Substitutions in a nanobody directed at a Caryophanon protein

A tryptophan in a beta strand, surrounded by many acidic residues and some hydrophobic ones, marks the binding site on the target, a Regulator of ribonuclease activity B domain-containing protein from Caryophanon. All structures and binding changes described here are computational predictions rather than experimental observations.

Target sequence: MTTFPQDEDGLVLQELADEGVDFNVLHDIDFFVGAPSEKAANDIKAAIEEADFSAEVAFDEEVNDWTVFVYVSAHLDYDILKEIQETLDALAKPYDGFSDGWAVLLPEQE

Starting nanobody: EVQLVESGGGVVQPGGSLRLSCVASRIIAGLSYMAWYRQTPGNQRDWLATIRRNGEEKYADSVKGRFTVSRDNAKNTVYLQMNSLRPEDTALYYCRDTFYDYWGQGTLVTVSS

In silico complex, binder last:
Amino acid sequence: MTTFPQDEDGLVLQELADEGVDFNVLHDIDFFVGAPSEKAANDIKAAIEEADFSAEVAFDEEVNDWTVFVYVSAHLDYDILKEIQETLDALAKPYDGFSDGWAVLLPEQE
Amino acid sequence: EVQLVESGGGVVQPGGSLRLSCVASRIIAGLSYMAWYRQTPGNQRDWLATIRRNGEEKYADSVKGRFTVSRDNAKNTVYLQMNSLRPEDTALYYCRDTFYDYWGQGTLVTVSS
């Protein structure tokens, strides 16, 4: 039996649970939004910031892609993560962008 | 500390196959936009393939049809299946987390008779 749905997000949450991550505190979560061009990326960033999220545009020369990085402090909760991804996808869609997942960097051990 | 670890390299004859693996360390949860590269001595790294979390794949022309990138999100692992290998595929193969710009140490593939 799992405590999470068996989709992409649920599998990552299960990994975090297996690693002993504390789900009762806020985490810095990175969300990613793909964009088809520089103009689209900047328009998406503006829309995301109007919705009170912190965002940054990046271009990666190695893969020739534009990405909007979205920085959120939230609980690692399946429904919250889905809601944020749906919101970001809706904000990106008018500019042919899309929600491209999320990730968490865990603290390094000393 | 190493954030990504490649494995699966080795010596194989022309026409052979190998599957490379790339596993994230405990520092990264949620591999999203992953890429494979290779490098021969004295040259810059060459991009080979990308895979997004949603499964979208892209390939360099030089490997299209012979290499397949895939992912297993339950294992936080990305794979590169290499078929119909040629001597010119001999290289050090790297995976990269594109969003965080983390690179692995590389795994050596030698295609030789």
């Amino acid at each position: 039996m799992t405590t999470f749905p068996q989709d992409e997000d649920g599998l990552v949450l299960q990994e975090l649970a297996d690693e002993g991550v504390d789900f009762n505190v806020l985490h810095d979560i990175d969300f990613f939004v793909g964009a088809p061009s520089e103009k689209a990326a900047n328009d998406i960033k503006a829309a995301i910031e109007e919705a009170d999220f912190s965002a940054e545009v990046a271009f990666d020369e190695e893969v020739n892609d534009w990405t909007v990085f979205v920085y959120v402090s939230a609980h690692l909760d399946y429904d919250i993560l889905k809601e944020i991804q749906e919101t970001l996808d809706a904000l990106a869609k008018p500019y042919d962008g899309f929600s491209d997942g999320w990730a968490v960097l865990l603290p390094e051990q000393e | 500390e190493v954030q990504l670890v490649e494995s699966g390299g080795g010596v194989v004859q022309p026409g052979g196959s190998l599957r490379l693996s790339c596993v994230a360390s405990r520092i990264i949860a949620g591999l999203s936009y992953m890429a494979w590269y290779r490098q021969t001595p004295g040259n810059q790294r060459d991009w080979l393939a990308t895979i997004r979390r949603n499964g979208e794949e892209k390939y360099a022309d030089s490997v299209k049809g012979r290499f397949t990138v895939s992912r297993d999100n339950a294992k936080n692992t990305v794979y590169l299946q290499m078929n119909s290998l040629r001597p010119e595929d001999t290289a050090l193969y790297y995976c990269r987390d594109t969003f965080y710009d983390y690179w692995g140490q590389g795994t050596l593939v030698t295609v030789s008779s």

Numbering is sequential along each chain and follows no antibody scheme. Each round alters the nanobody and is compared with the current lead, initially the starting design.

In round 1, Phe99Tyr makes predicted binding stronger. This CDR3 ring still rests against target Phe32, Thr67 and Phe69, and now also hydrogen bonds to target Asp100. The added hydroxyl probably supplies a polar anchor without sacrificing aromatic packing. This variant becomes the current lead.

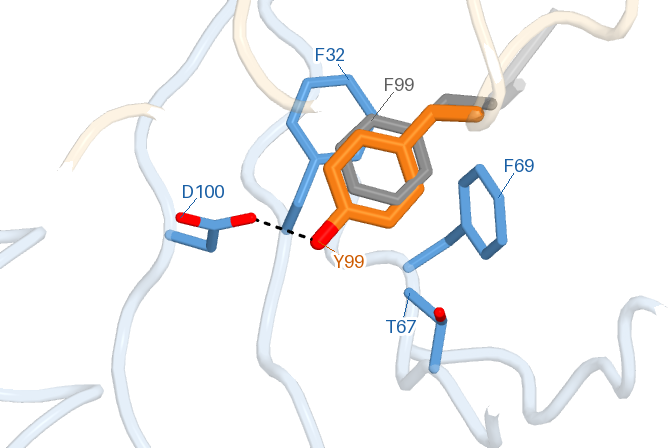
Phe99Tyr with target Phe32, Thr67, Phe69 and Asp100, showing the old side chain in gray, the new one in orange and target residues in blue. Here and below, any dashes link polar atoms that lie close in one sampled model; the description keeps to bonds found in a majority of the models.

Round 2 tests Gly30Ser/Arg96Glu, and computed binding goes down sharply. Nanobody Arg96 in CDR3 forms a salt bridge with target Asp60, whereas glutamate puts a like charge beside it, a plausible source of repulsion. Serine in CDR1, like glycine, only grazes target Val12 and Trp102.

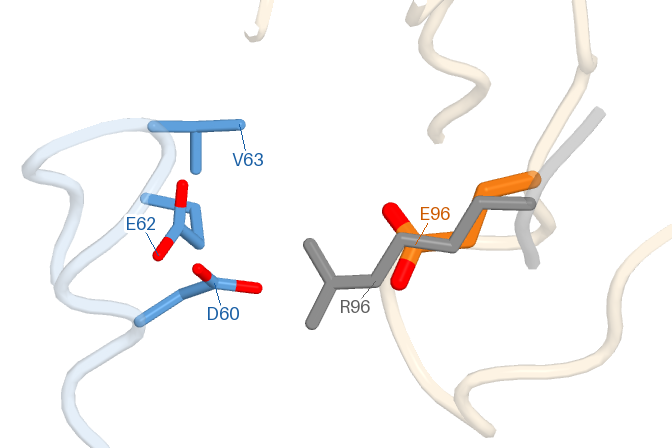
Arg96Glu with target Asp60, Glu62 and Val63.

With Gly30Phe/Thr98Ala in round 3, the nanobody is predicted to bind more weakly. The phenylalanine reaches target Val12, and alanine in CDR3 keeps threonine's contact with target Val63. However, nanobody Ser32 and Arg53 lose hydrogen bonds to the target backbone, so the bulky ring may disturb its neighbors.

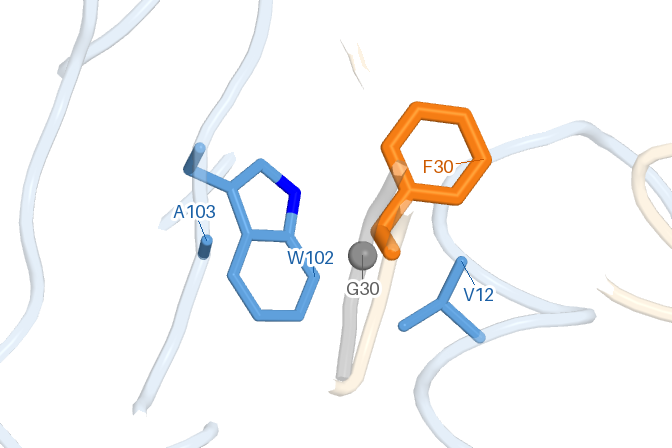
Gly30Phe with target Val12, Trp102 and Ala103.

Round 4 introduces Arg53Lys/Arg96Asn, and the predicted effect is negative. Arg53 in CDR2 makes salt bridges with target Glu8 and Asp9 and hydrogen bonds to the target backbone, while lysine merely leans against Glu8. Asn96 has no lasting contact, giving up the bridge to target Asp60. Either loss could be responsible.

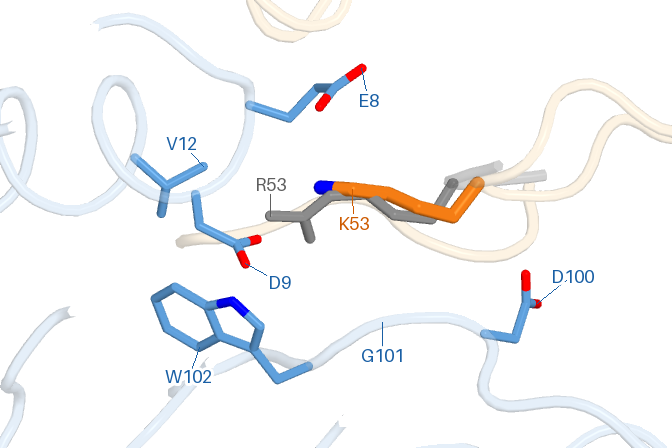
Arg53Lys with target Glu8, Asp9, Asp100 and Trp102.

Gly30Arg, alone in round 5, weakens predicted binding. The arginine gains contact with target Val12 and a salt bridge to Glu15, but nanobody Ile27 loses its backbone hydrogen bond to target Leu106, and nanobody Arg26 separates from target Glu19. Accommodating this side chain appears to unsettle CDR1.

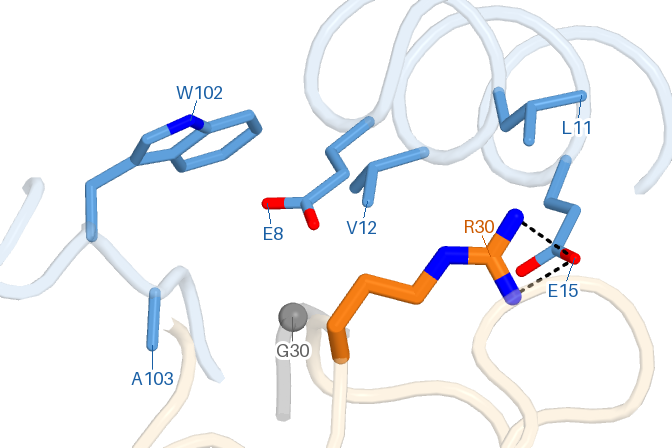
Gly30Arg with target Val12, Glu15 and Trp102.

In round 6, Gly30Val/Tyr33Phe lowers computed binding. Valine fits against target Val12 and Trp102, although nanobody Arg53 loses its hydrogen bond to the latter's backbone. Phe33 in CDR1 keeps the ring contacts with target Val63 and Asp65 but lacks the hydroxyl that bonded to Asp65. Both substitutions may contribute.

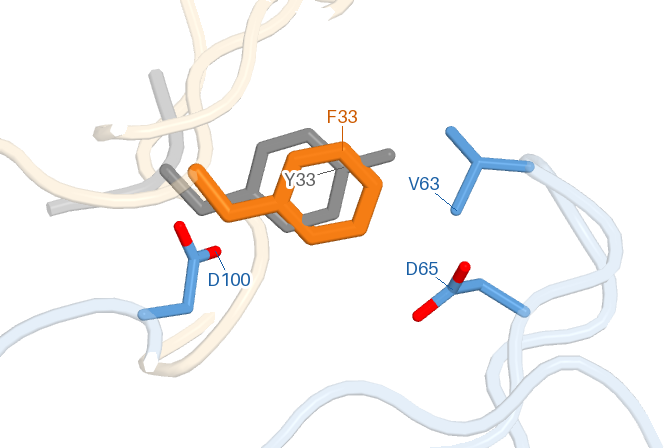
Tyr33Phe with target Val63, Asp65 and Asp100.

Round 7 brings Thr50Ala/Tyr100Phe, and predicted binding is weaker. Position 50 in CDR2 hardly reaches target Val63 with either residue. In CDR3, phenylalanine retains the contacts with target Phe32, Ala103 and Leu105 but loses tyrosine's hydrogen bond to Asp30, which seems the likelier cost.

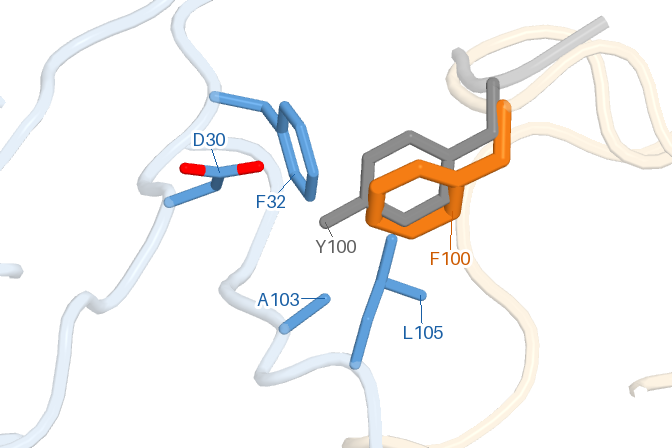
Tyr100Phe with target Asp30, Phe32, Ala103 and Leu105.

For Ser32Thr/Arg52Glu in round 8, the predicted effect is strongly negative. Arg52 in CDR2 bridges target Asp65 and Asp100 and lies against Phe98. Glutamate forfeits all this and probably repels Asp100. In CDR1, threonine still touches target Phe32 but drops serine's hydrogen bond to the backbone of target Asp100.

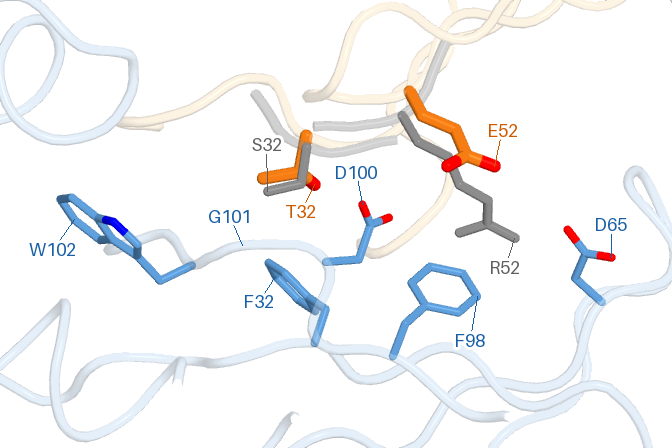
Ser32Thr/Arg52Glu with target Phe32, Asp65, Phe98 and Asp100.

Round 9 pairs Arg26Tyr/Tyr33Glu, giving a design predicted to bind far more weakly. Tyr26 in CDR1 stays against target Glu19 without the salt bridge. Glu33 replaces a ring that hydrogen bonds to target Asp65 with a charge expected to repel it, and the contact with target Val63 disappears.

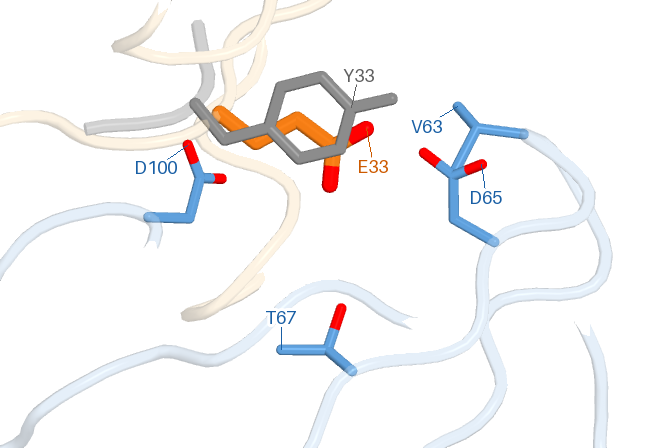
Tyr33Glu with target Val63, Asp65 and Asp100.

With Tyr99Trp/Tyr100Asn in round 10, computed binding goes down steeply. Tryptophan spreads onto target Ala58, Phe59 and Asp60 but loses the hydrogen bond to target Asp100, and nanobody Arg96 loses its salt bridge. Asparagine only brushes target Asp30, apparently too small to cover the hydrophobic surface that tyrosine occupied.

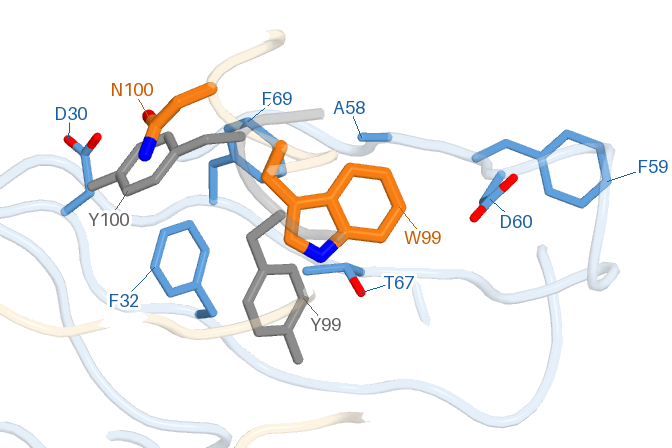
Tyr99Trp/Tyr100Asn with target Asp30, Phe32, Asp60, Thr67 and Phe69.

Round 11 tests Ile28Leu/Arg53Tyr, and computed binding goes up. Leucine in CDR1 settles against target Leu105, which isoleucine scarcely reached. Tyr53 gives up arginine's salt bridges but lies along target Glu8, Asp9, Asp100 and Gly101, with hydrogen bonds to Asp9, Trp102 and the nearby backbone. Close fit may matter more here than charge, though neither substitution is tested alone. Nanobody Ser32 also shifts its hydrogen bond to the backbone of target Trp102. Both substitutions join the current lead.

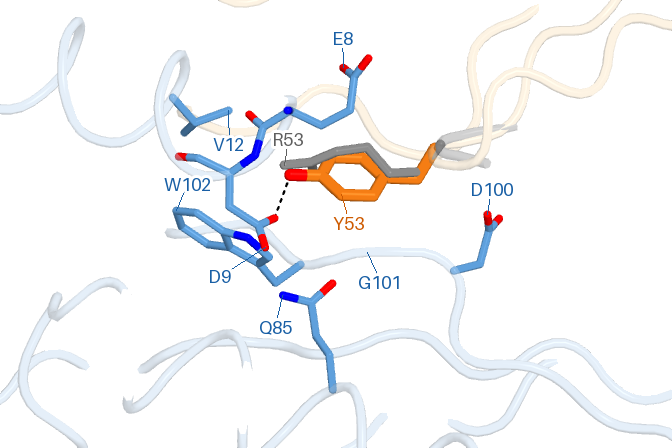
Arg53Tyr with target Glu8, Asp9, Asp100, Gly101 and Trp102.

In round 12, Arg26Glu/Ala29Val is predicted to bind more tightly. Valine in CDR1 keeps alanine's contact with target Leu16 and its backbone hydrogen bond to Val104, and adds packing against Glu15. Glu26 trades the salt bridge with target Glu19 for a like-charge approach, so its contacts do not explain the gain. Valine's fuller fit may compensate. Both substitutions are carried forward.

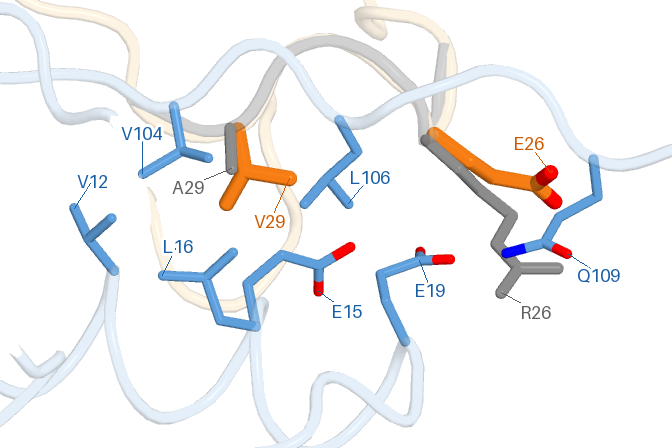
Arg26Glu/Ala29Val with target Glu15, Leu16, Glu19 and Val104.

Leu28Ser/Tyr100Asn in round 13 has a large negative predicted effect. Serine loses leucine's contact with target Leu105. Asparagine loses that contact too, along with the hydrogen bond to target Asp30, and only skims Phe32 and Ala103. Small polar residues seem poorly suited to this hydrophobic patch.

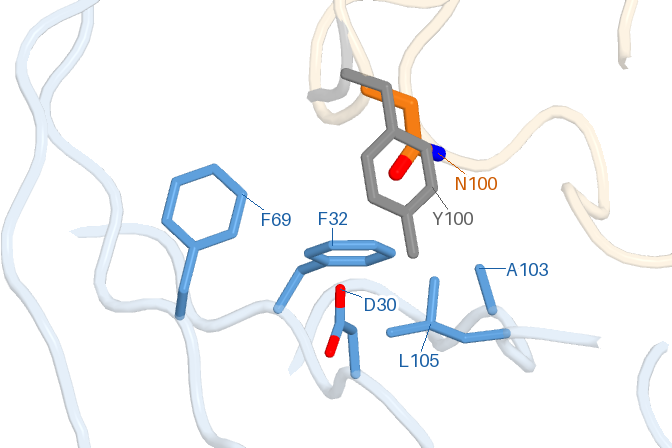
Tyr100Asn with target Asp30, Phe32, Ala103 and Leu105.

Round 14 introduces Gly30Ile/Arg96Lys, and predicted binding is much weaker. Lysine preserves arginine's contacts with target Asp60 and Glu62. Isoleucine gains packing against target Val12, Trp102 and Ala103, but the backbone bond from nanobody Ile27 to target Leu106 is lost again. This suggests that CDR1 needs glycine's small size or flexibility.

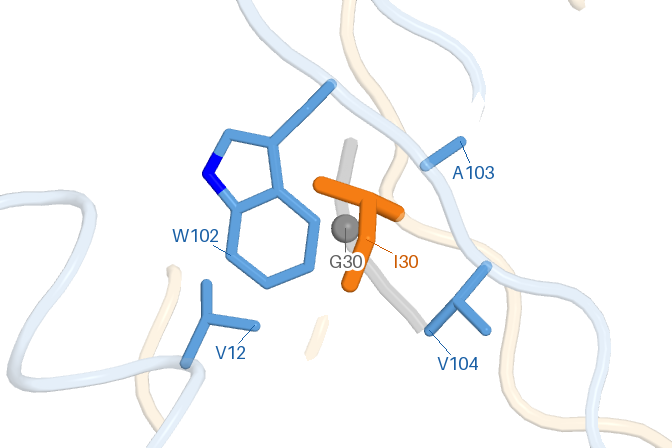
Gly30Ile with target Val12, Trp102, Ala103 and Val104.

With Tyr33Met alone in round 15, computed binding goes down substantially. Methionine cannot reproduce the hydrogen bond to target Asp65 and makes only glancing contact. Nanobody Ser32 and Tyr53 also lose hydrogen bonds, to target Trp102 and Asp100 respectively, so tyrosine may help position the surrounding loops.

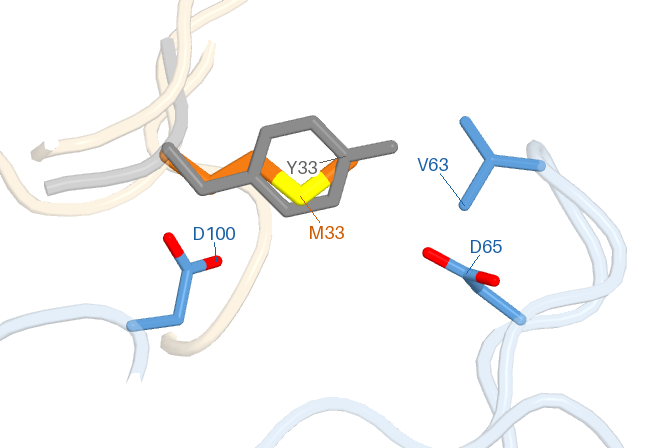
Tyr33Met with target Val63, Asp65 and Asp100.

Round 16 combines Gly30Arg/Tyr53Arg, and the nanobody is predicted to bind much more weakly. Arg53 keeps only a salt bridge to target Glu8 in place of tyrosine's network, while Arg30 touches target Val12. The nanobody shifts on the target, and its Ile27 loses the backbone bond. Since Gly30Arg was unfavorable alone, the reversion's share is unclear.

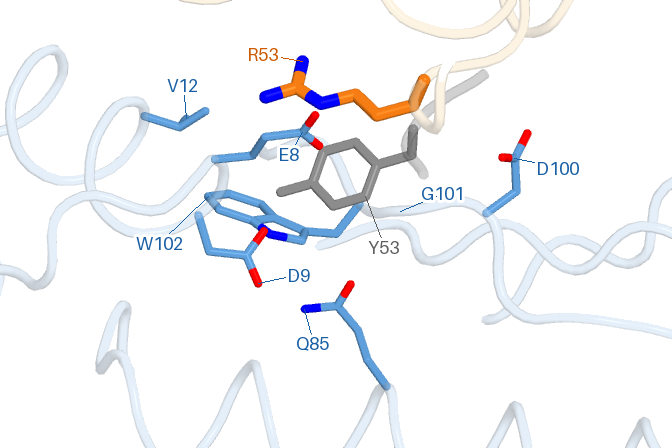
Tyr53Arg with target Glu8, Asp9, Asp100 and Trp102.

For Ser32Gly/Tyr100Asn in round 17, predicted binding is far weaker. Glycine loses serine's contact with target Phe32 and its hydrogen bond to the Trp102 backbone. Asparagine again makes only faint contact with target Asp30, Phe32 and Ala103. Both changes strip packing from target Phe32, which probably contributes.

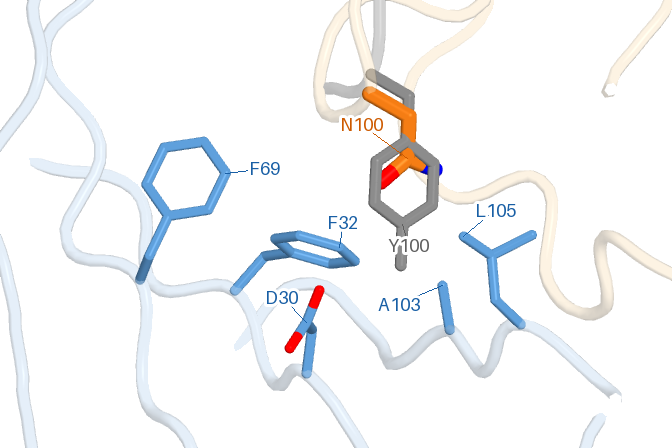
Tyr100Asn with target Asp30, Phe32, Phe69 and Leu105.

In round 18, Tyr99Ser/Tyr100Asp has a strongly negative predicted effect. The complex cannot be modelled reliably, so no new contacts can be assigned. Removing both rings presumably leaves target Phe32 poorly covered, and the new aspartate could repel target Asp30.

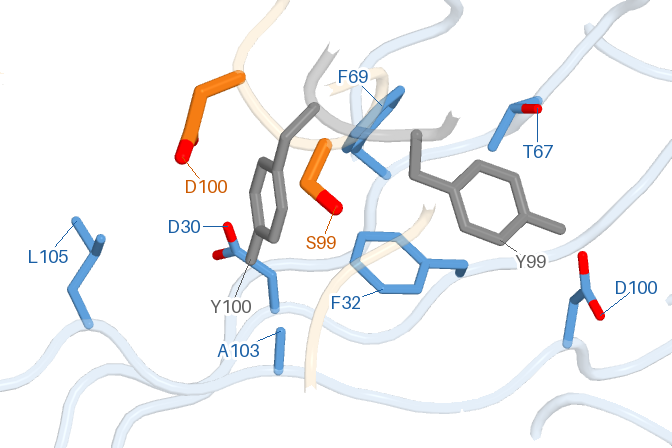
Tyr99Ser/Tyr100Asp with target Asp30, Phe32, Thr67, Asp100 and Leu105.

The best design overall comes from round 12 and carries Arg26Glu/Ile28Leu/Ala29Val/Arg53Tyr/Phe99Tyr. It is predicted to bind far more tightly than the starting nanobody, with a confidently modelled interface.

Final nanobody: EVQLVESGGGVVQPGGSLRLSCVASEILVGLSYMAWYRQTPGNQRDWLATIRYNGEEKYADSVKGRFTVSRDNAKNTVYLQMNSLRPEDTALYYCRDTYYDYWGQGTLVTVSS

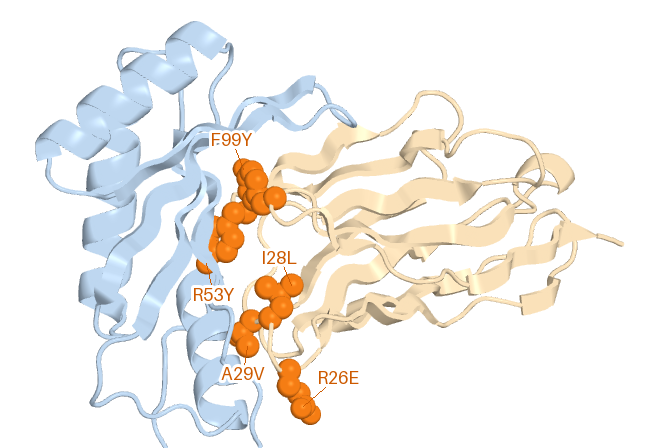
The final complex, with the target in pale blue, the nanobody in pale orange and side chains that differ from the start as orange spheres.

The predictions favor a binder that meets this acidic, partly hydrophobic surface with tyrosines, which can both pack and hydrogen bond. Nanobody Tyr99 and Tyr100 cover target Phe32 while bonding to target Asp100 and Asp30, nanobody Tyr33 bonds to target Asp65, and nanobody Tyr53 fits between target Asp9 and Trp102. Arginine is favored at nanobody position 52, facing target Asp65 and Asp100, and at position 96, facing target Asp60. In CDR1, the favored arrangement has Leu28 against target Leu105, Val29 against target Leu16, glycine at 30 and serine at 32, with backbone bonds to target Val104 and Leu106 intact. Apart from Tyr99, Tyr33 and Gly30, these preferences rest on paired substitutions.

The predictions argue against acidic residues at nanobody positions 33, 52 and 96, small polar replacements for the CDR3 tyrosines, and any side chain at position 30, even one that adds contacts. They do not require positive charge opposite every target carboxylate, as nanobody Glu26 and Tyr53 show.